Q: The target is the LPS export ABC transporter periplasmic protein LptC from Blattabacterium, with this sequence: MNREPLTKKNRKEVPKNIFIKTSFFYKEKGLLKFIIYSPVIKEYISYTLFPNGLNLFIYNNKNTNKYTYIKADWVKSIDKVFYHIKGNIKIVSYEGYFLKTDEIFWDRKNKKIFNKKYTIISNSYGIILHATNGIEASENLKKIRLKNISGTFPIK

The starting minibinder is: DIDESNATRYRLTGLDEDGNEMILEVWLPGSDITDDELIEDVKDILESLAFSTDGYEFELEEL

Modelled complex:
Amino acid sequence: MNREPLTKKNRKEVPKNIFIKTSFFYKEKGLLKFIIYSPVIKEYISYTLFPNGLNLFIYNNKNTNKYTYIKADWVKSIDKVFYHIKGNIKIVSYEGYFLKTDEIFWDRKNKKIFNKKYTIISNSYGIILHATNGIEASENLKKIRLKNISGTFPIK
Amino acid sequence: DIDESNATRYRLTGLDEDGNEMILEVWLPGSDITDDELIEDVKDILESLAFSTDGYEFELEEL
Repeated sequence: MNREPLTKKNRKEVPKNIFIKTSFFYKEKGLLKFIIYSPVIKEYISYTLFPNGLNLFIYNNKNTNKYTYIKADWVKSIDKVFYHIKGNIKIVSYEGYFLKTDEIFWDRKNKKIFNKKYTIISNSYGIILHATNGIEASENLKKIRLKNISGTFPIK
Repeated sequence: DIDESNATRYRLTGLDEDGNEMILEVWLPGSDITDDELIEDVKDILESLAFSTDGYEFELEEL
């Protein structure tokens, strides 16, 4: 597409395809498990960009309205193995905990989720934990290490 | 930057032998893409969302 001489200003990649208003539904044996919505998807040769982010709904139980909600303003999937996620990241679990941060990296090869950004974790009882040097977590989120923790424990 | 008035809407449905199903609905602005090319692009998107497309047969429907 862009065949100009190689100058400092002509190195911008052009996407293979641009998709808009994307709705994705994943079902296992007739049961809805995931819904993903993305306003814009830009597909490149070695990465996929979600420049306006993702909204993800994860359903845990058959025949219920219970789901975990995840949103982010920007996502980049590199070689389908490494994910860079940023911008107003929220996780609202159906179990009642909340996680907020501005950046998350997901390394599927090493099965790690981590960041170095200020991260807030809270529950429905008002306990608030602050990880000022970020988190490291397993992919199943059963092990979460908070770095440089401080806490706020409101009395209800 | 993106002209939604000239976009074509597609539904792709992938089904494997175990009854697992992937349904993707997209608007693709201004494209002369073939069905096979679109299916391959959608497979790339699904794998970029961490979903394996192995073992799935896909059908394409223009909406």

A: All the structures and binding outcomes here come from prediction, and none from measurement.

Q: Round one puts glycine in place of the binder's Ala50 and tyrosine in place of Phe51. In this loop, the alanine touches target Tyr83, Trp106 and Arg108, while the phenylalanine lies against target Phe24, Tyr26 and Phe34. What happens?

A: The pair is predicted to be strongly deleterious, so the starting design remains the parent sequence. No reliable bound arrangement emerges. Glycine may loosen the loop, and tyrosine's hydroxyl may be awkward to bury, but their effects cannot be separated.

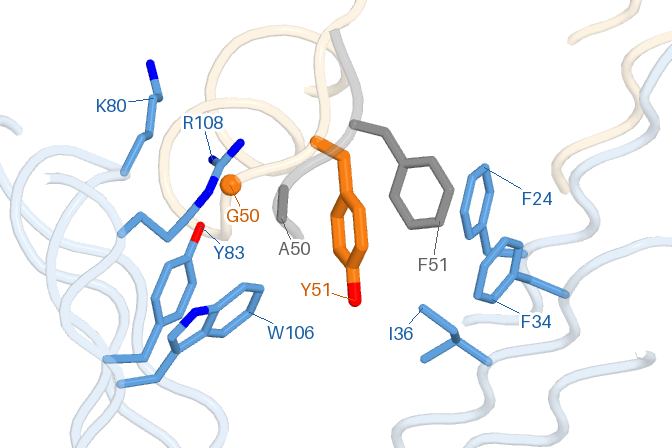
Glycine in place of Ala50 and tyrosine in place of Phe51, overlaid on the parent's pose near target Phe24, Phe34 and Trp106, with old side chains gray, new ones orange and target residues blue. The close-ups each come from a single predicted structure, whose polar contacts are dashed; some don't hold up in repeat predictions, and the text doesn't count them.

Q: Binder Ile23, on the second strand, meets target Phe25 through packing and a backbone hydrogen bond. Binder Asp41, on the helix, bonds to target Asn17 and touches Phe19, near the negative Glu43. What about tryptophan in place of Ile23 with histidine in place of Asp41?

A: Predicted binding is reduced, and neither mutation is kept. The binder's placement becomes uncertain, so the contacts cannot show which is responsible.

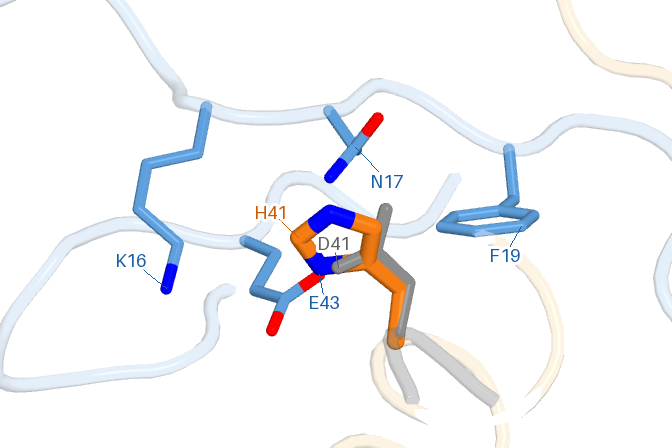
Histidine in place of Asp41, with target Lys16, Asn17, Phe19 and Glu43.

Q: On the binder's helix, Ile45 rests against target Phe19 and Ile41. How does serine in place of Ile45 fare?

A: It is computed to be favorable, and this variant becomes the parent sequence. Ser45 hydrogen-bonds to target Glu43 through both side chain and backbone. Binder Val42 now touches target Phe19, while binder Ile23 stops packing against target Phe25. A small hydroxyl group probably suits the neighboring carboxylate better than a hydrocarbon does.

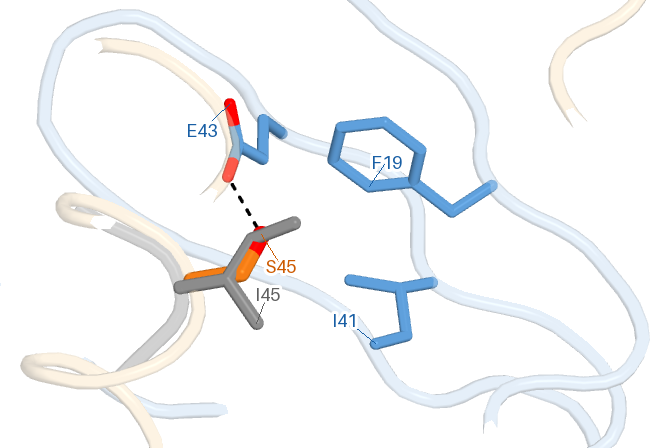
Serine in place of Ile45, with target Phe19, Ile41 and Glu43.

Q: Round four combines glutamate in place of Asn20 with valine in place of Ala50. In the parent sequence, the asparagine touches target Glu28 and the alanine touches target Trp106. What is the result?

A: Together they are expected to hurt badly, and both are dropped. The complex has no dependable geometry. Glutamate might repel target Glu28, or valine might crowd the tryptophan ring; this round isolates neither.

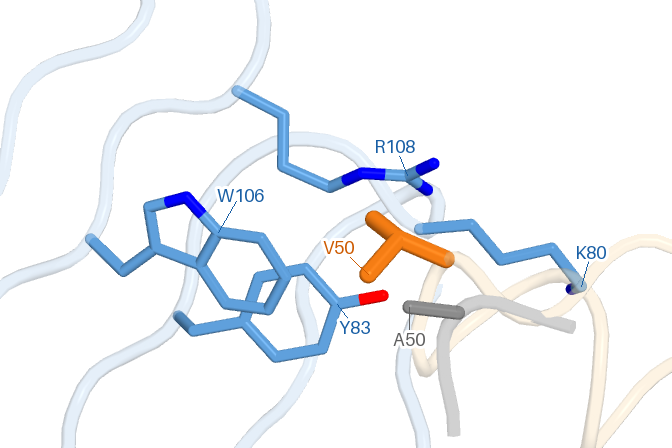
Valine in place of Ala50, overlaid on the parent's pose near target Tyr83, Trp106 and Arg108.

Q: Ser48 of the binder's helix nestles against target Thr48 and hydrogen-bonds to it, while its backbone bonds to target Ser77 and Tyr83. What does aspartate in place of Ser48 do?

A: It is predicted to be highly damaging, so serine stays. The aspartate bonds to target Thr48 and Ser77 and even forms a salt bridge with Lys80, but it also sits close to target Glu43. That repulsion, along with the cost of stripping water from a charge, plausibly outweighs the added contacts.

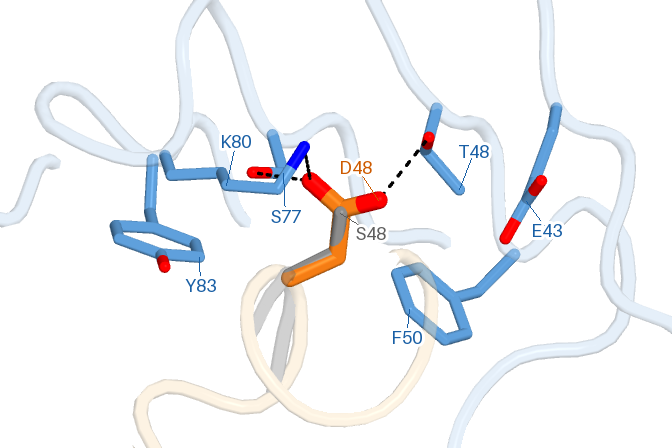
Aspartate in place of Ser48, with target Glu43, Thr48, Ser77 and Lys80.

Q: And isoleucine in place of Leu46, a helix residue that leans on target Phe24?

A: Predicted binding is sharply reduced, and leucine is retained. No trustworthy pose is found. Although the two residues are isomers, isoleucine branches closer to the backbone, which may fit the helix or the target's ring less well.

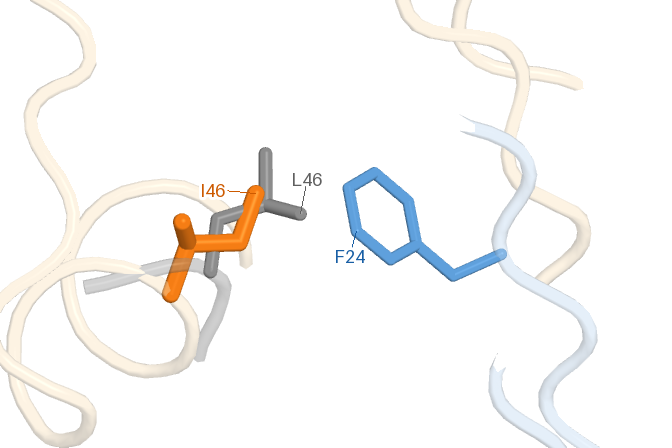
Isoleucine in place of Leu46, overlaid on the parent's pose beside target Phe24.

Q: Asp54 lies in a binder loop and has no lasting contact with the target. What comes of glutamate in place of Asp54?

A: This mutation is predicted to be neutral, and the parent sequence stands. Glutamate finds no consistent partner either, so the same charge on a longer side chain presumably matters little.

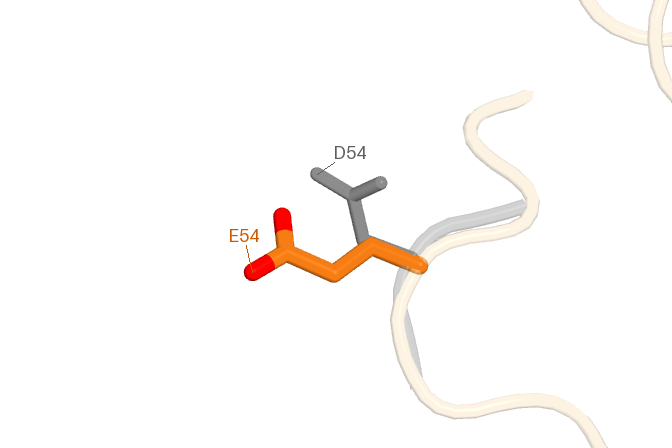
Glutamate in place of Asp54, with no target residue near enough to draw.

Q: Round eight has valine in place of Ile2, a loop residue that covers target Ile18, Ile20 and Val40. How does it compare?

A: It is predicted to be tolerated, with no clear gain, so it is not carried forward. Valine no longer reaches target Val40 but still meets both isoleucines, apparently enough of this hydrophobic patch.

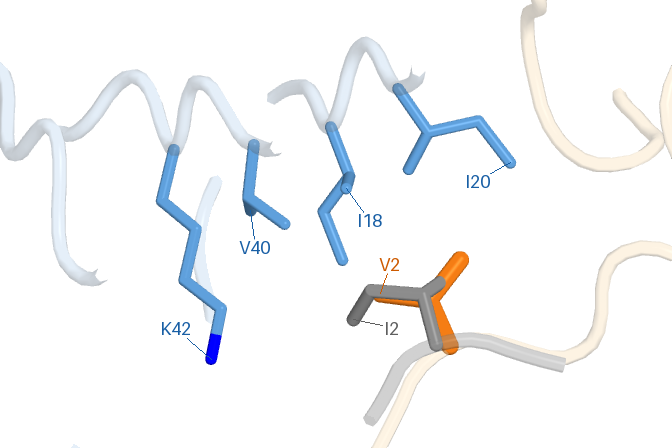
Valine in place of Ile2, with target Ile18, Ile20 and Val40.

Q: At the end of the binder's helix, Leu49 sits among target Ile36, Phe50 and Leu54. What about glutamate in place of Leu49?

A: That is computed to be unfavorable and is set aside. The binder adopts a different pose, with Glu49 hydrogen-bonding to target Tyr97 and touching Phe153. The original hydrophobic site likely offers nothing to compensate a buried carboxylate.

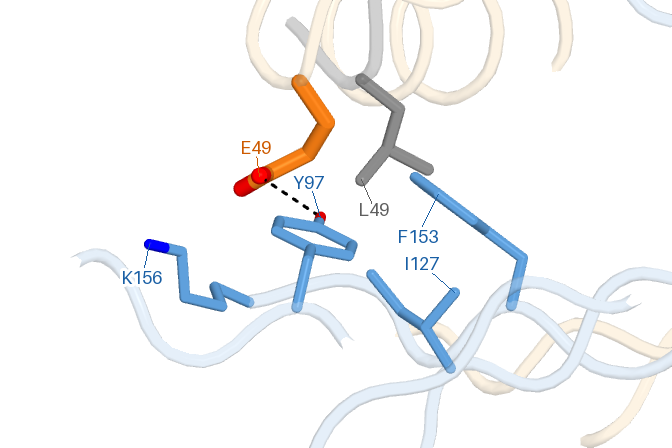
Glutamate in place of Leu49 near target Tyr97 and Phe153, with the parent overlaid on the variant's pose.

Q: Round ten puts glutamate in place of Ile2, the residue over target Ile18, Ile20 and Val40. What follows?

A: It is expected to hurt, so isoleucine remains. Glu2 makes no stable contact, and binder Glu4 also loses its packing against target Ile20. Taken with the valine result, this suggests that hydrophobic character matters more here than exact size.

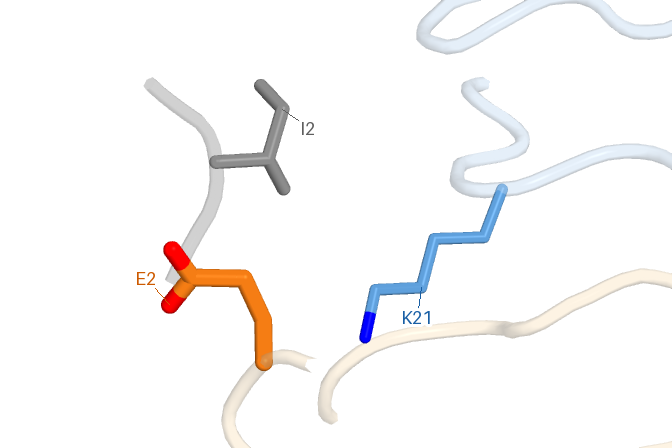
Glutamate in place of Ile2, shown with target Lys21 and the parent overlaid on the variant's pose.

Q: Asp44, on the binder's helix, forms salt bridges with target Lys16 and Lys80 while lying against the like-charged Glu43. How does lysine in place of Asp44 turn out?

A: The charge reversal is predicted to be severely deleterious and is not kept. Both salt bridges vanish, and Lys44 ends up near target Lys16. Binder Asp41 is no longer close to target Glu43, but any relief there seems small beside trading attraction for repulsion.

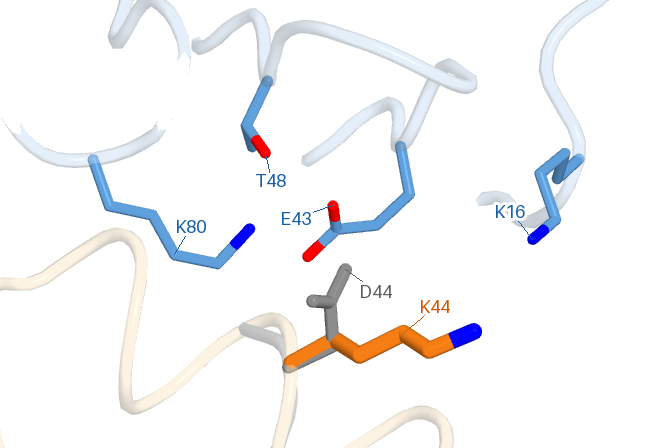
Lysine in place of Asp44, with target Lys16, Glu43 and Lys80.

Q: In the parent sequence, Ile23 holds target Phe25 only by a hydrogen bond between backbones. What is the effect of lysine in place of Ile23?

A: Predicted binding is greatly reduced, and the parent sequence is unchanged. The variant cannot be placed with confidence. The contacts do not explain this, since lysine could make the same bond, though a beta-branched residue may help keep the strand in shape.

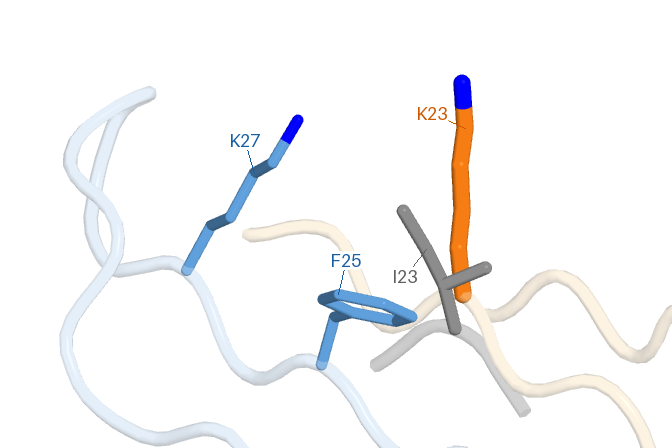
Lysine in place of Ile23, overlaid on the parent's pose near target Phe25 and Lys27.

Q: Round thirteen pairs aspartate in place of Glu4 with lysine in place of Phe51. The glutamate touches target Ile20 and Lys21, forming a salt bridge with the latter; the phenylalanine contacts target Phe24, Tyr26, Phe34 and Ile36. What is predicted?

A: The combination is computed to be very unfavorable and is discarded. It yields no convincing complex. A charge in that aromatic cluster is a plausible cause, but this round alone cannot assign blame.

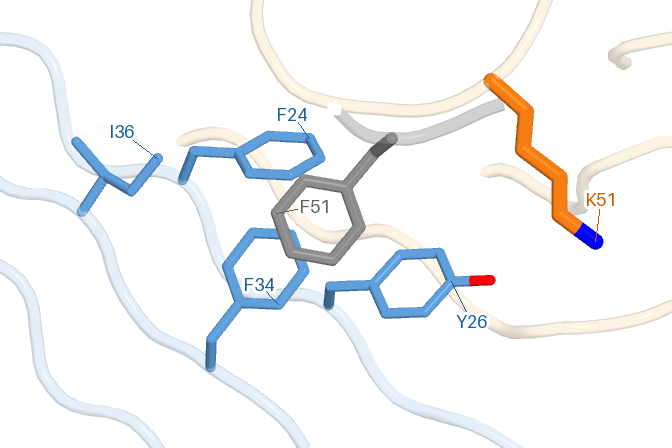
Lysine in place of Phe51, with target Phe24, Tyr26, Phe34 and Ile36.

Q: On the binder's second strand, Asn20 touches target Glu28, and Met22 lies across target Phe24 and Tyr26. What about glutamate in place of Asn20 with isoleucine in place of Met22?

A: These are predicted to be strongly damaging, and neither is adopted. The binding mode is unresolved. Both variants containing Glu20 fare poorly, consistent with repulsion from target Glu28, yet each carries another mutation. Here, losing methionine's flexible reach could matter as much.

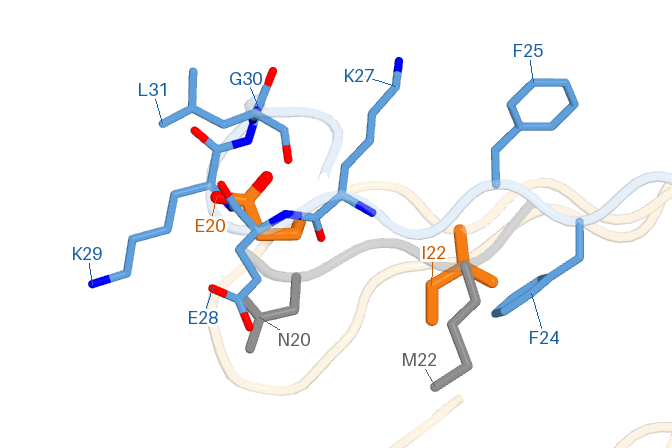
Glutamate in place of Asn20 and isoleucine in place of Met22, overlaid on the parent's pose near target Phe24, Glu28 and Lys29.

Q: How about tryptophan in place of Asp44, the helix residue bridging target Lys16 and Lys80?

A: It is predicted to be deleterious, so aspartate stays. The tryptophan lies against target Glu43 and Lys80 and hydrogen-bonds to Thr48, but the salt bridges are gone. It may cost less than lysine because it brings no positive charge toward target Lys16.

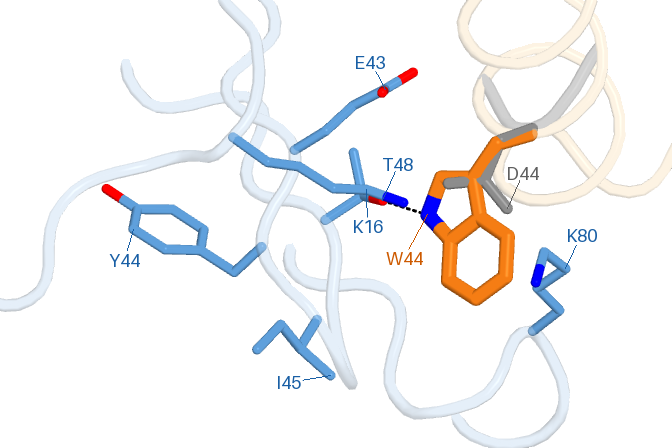
Tryptophan in place of Asp44, with target Lys16, Glu43, Thr48 and Lys80.

Q: Round sixteen takes aspartate in place of Glu4 on its own, at the loop position touching target Ile20 and Lys21. What happens?

A: Predicted binding is essentially unchanged, and the parent sequence keeps glutamate. Asp4 preserves the contact with target Ile20 and the salt bridge to Lys21, so either acid appears to serve. This points to the lysine at binder position 51 as the likely problem in round thirteen.

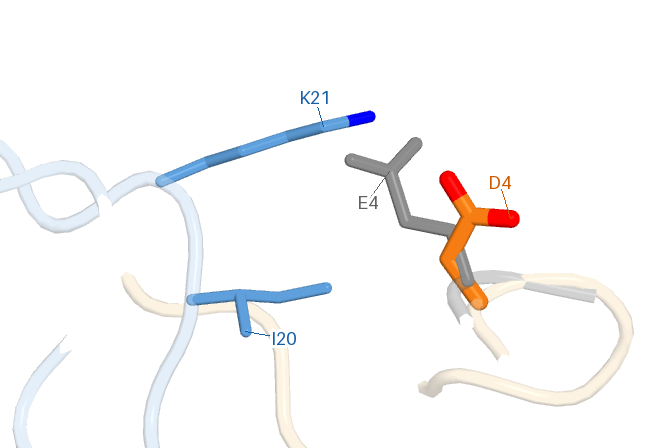
Aspartate in place of Glu4, with target Ile20 and Lys21.

Q: Binder Gly19 shares a backbone hydrogen bond with target Lys29, and Val42 on the helix touches target Phe19. What comes of glutamine in place of Gly19 with leucine in place of Val42?

A: The pair is predicted to be highly advantageous and joins Ser45 in the parent sequence. Both positions keep their partners. Elsewhere, binder Asp41 gains a salt bridge to target Lys16, binder Tyr56 hydrogen-bonds to target Tyr26, and binder Phe51 loses touch with target Ile36. Glutamine may steady the second strand, and leucine may fill the space beside target Phe19 better, but neither can be credited alone.

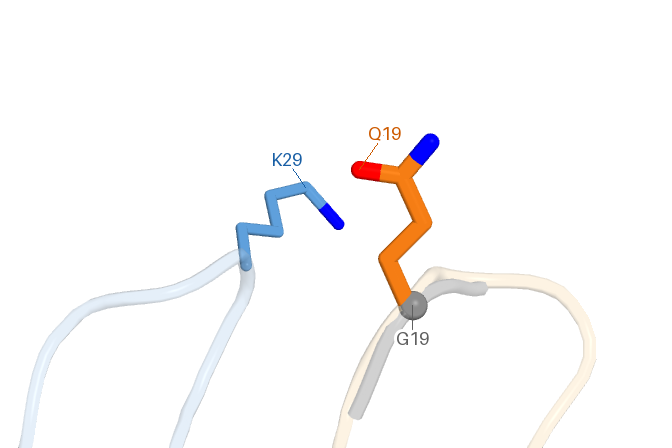
Glutamine in place of Gly19, with target Lys29.

Q: Which design ranks best overall?

A: The one with glutamine in place of Gly19, leucine in place of Val42 and serine in place of Ile45. Its predicted binding is much improved over the start, and its interface is modelled with confidence. Its sequence is: DIDESNATRYRLTGLDEDQNEMILEVWLPGSDITDDELIEDLKDSLESLAFSTDGYEFELEEL

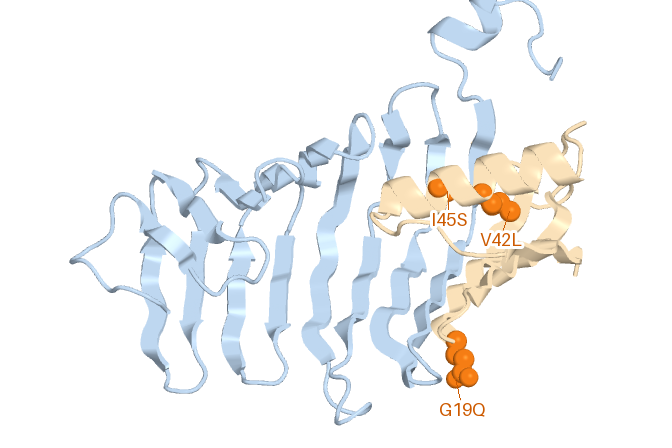
The whole final complex, with the target pale blue, the binder pale orange and the side chains that differ from the start as orange spheres.

Q: What does this target want from a binder?

A: The predictions favor a strand, binder residues 19 to 27, that pairs backbone to backbone with the target between Ile20 and Lys29, with isoleucine retained at binder position 23. Hydrophobic side chains surround it: binder Met22, Leu46 and Phe51 gather on target Phe24, Leu42 meets target Phe19, and Leu49 sits against target Ile36, Phe50 and Leu54. Either isoleucine or valine serves at binder position 2.

For polar contacts, they favor Asp44 between target Lys16 and Lys80, an acid at position 4 facing target Lys21, and small, uncharged serines at 45 and 48 for target Glu43 and Thr48. They disfavor acids at binder positions 2, 48 and 49, lysine at 23, 44 and probably 51, tryptophan at 44 and isoleucine at 46. Keeping binder Asn20, Met22, Asp41 and Ala50 looks prudent, though that evidence comes only from paired mutations.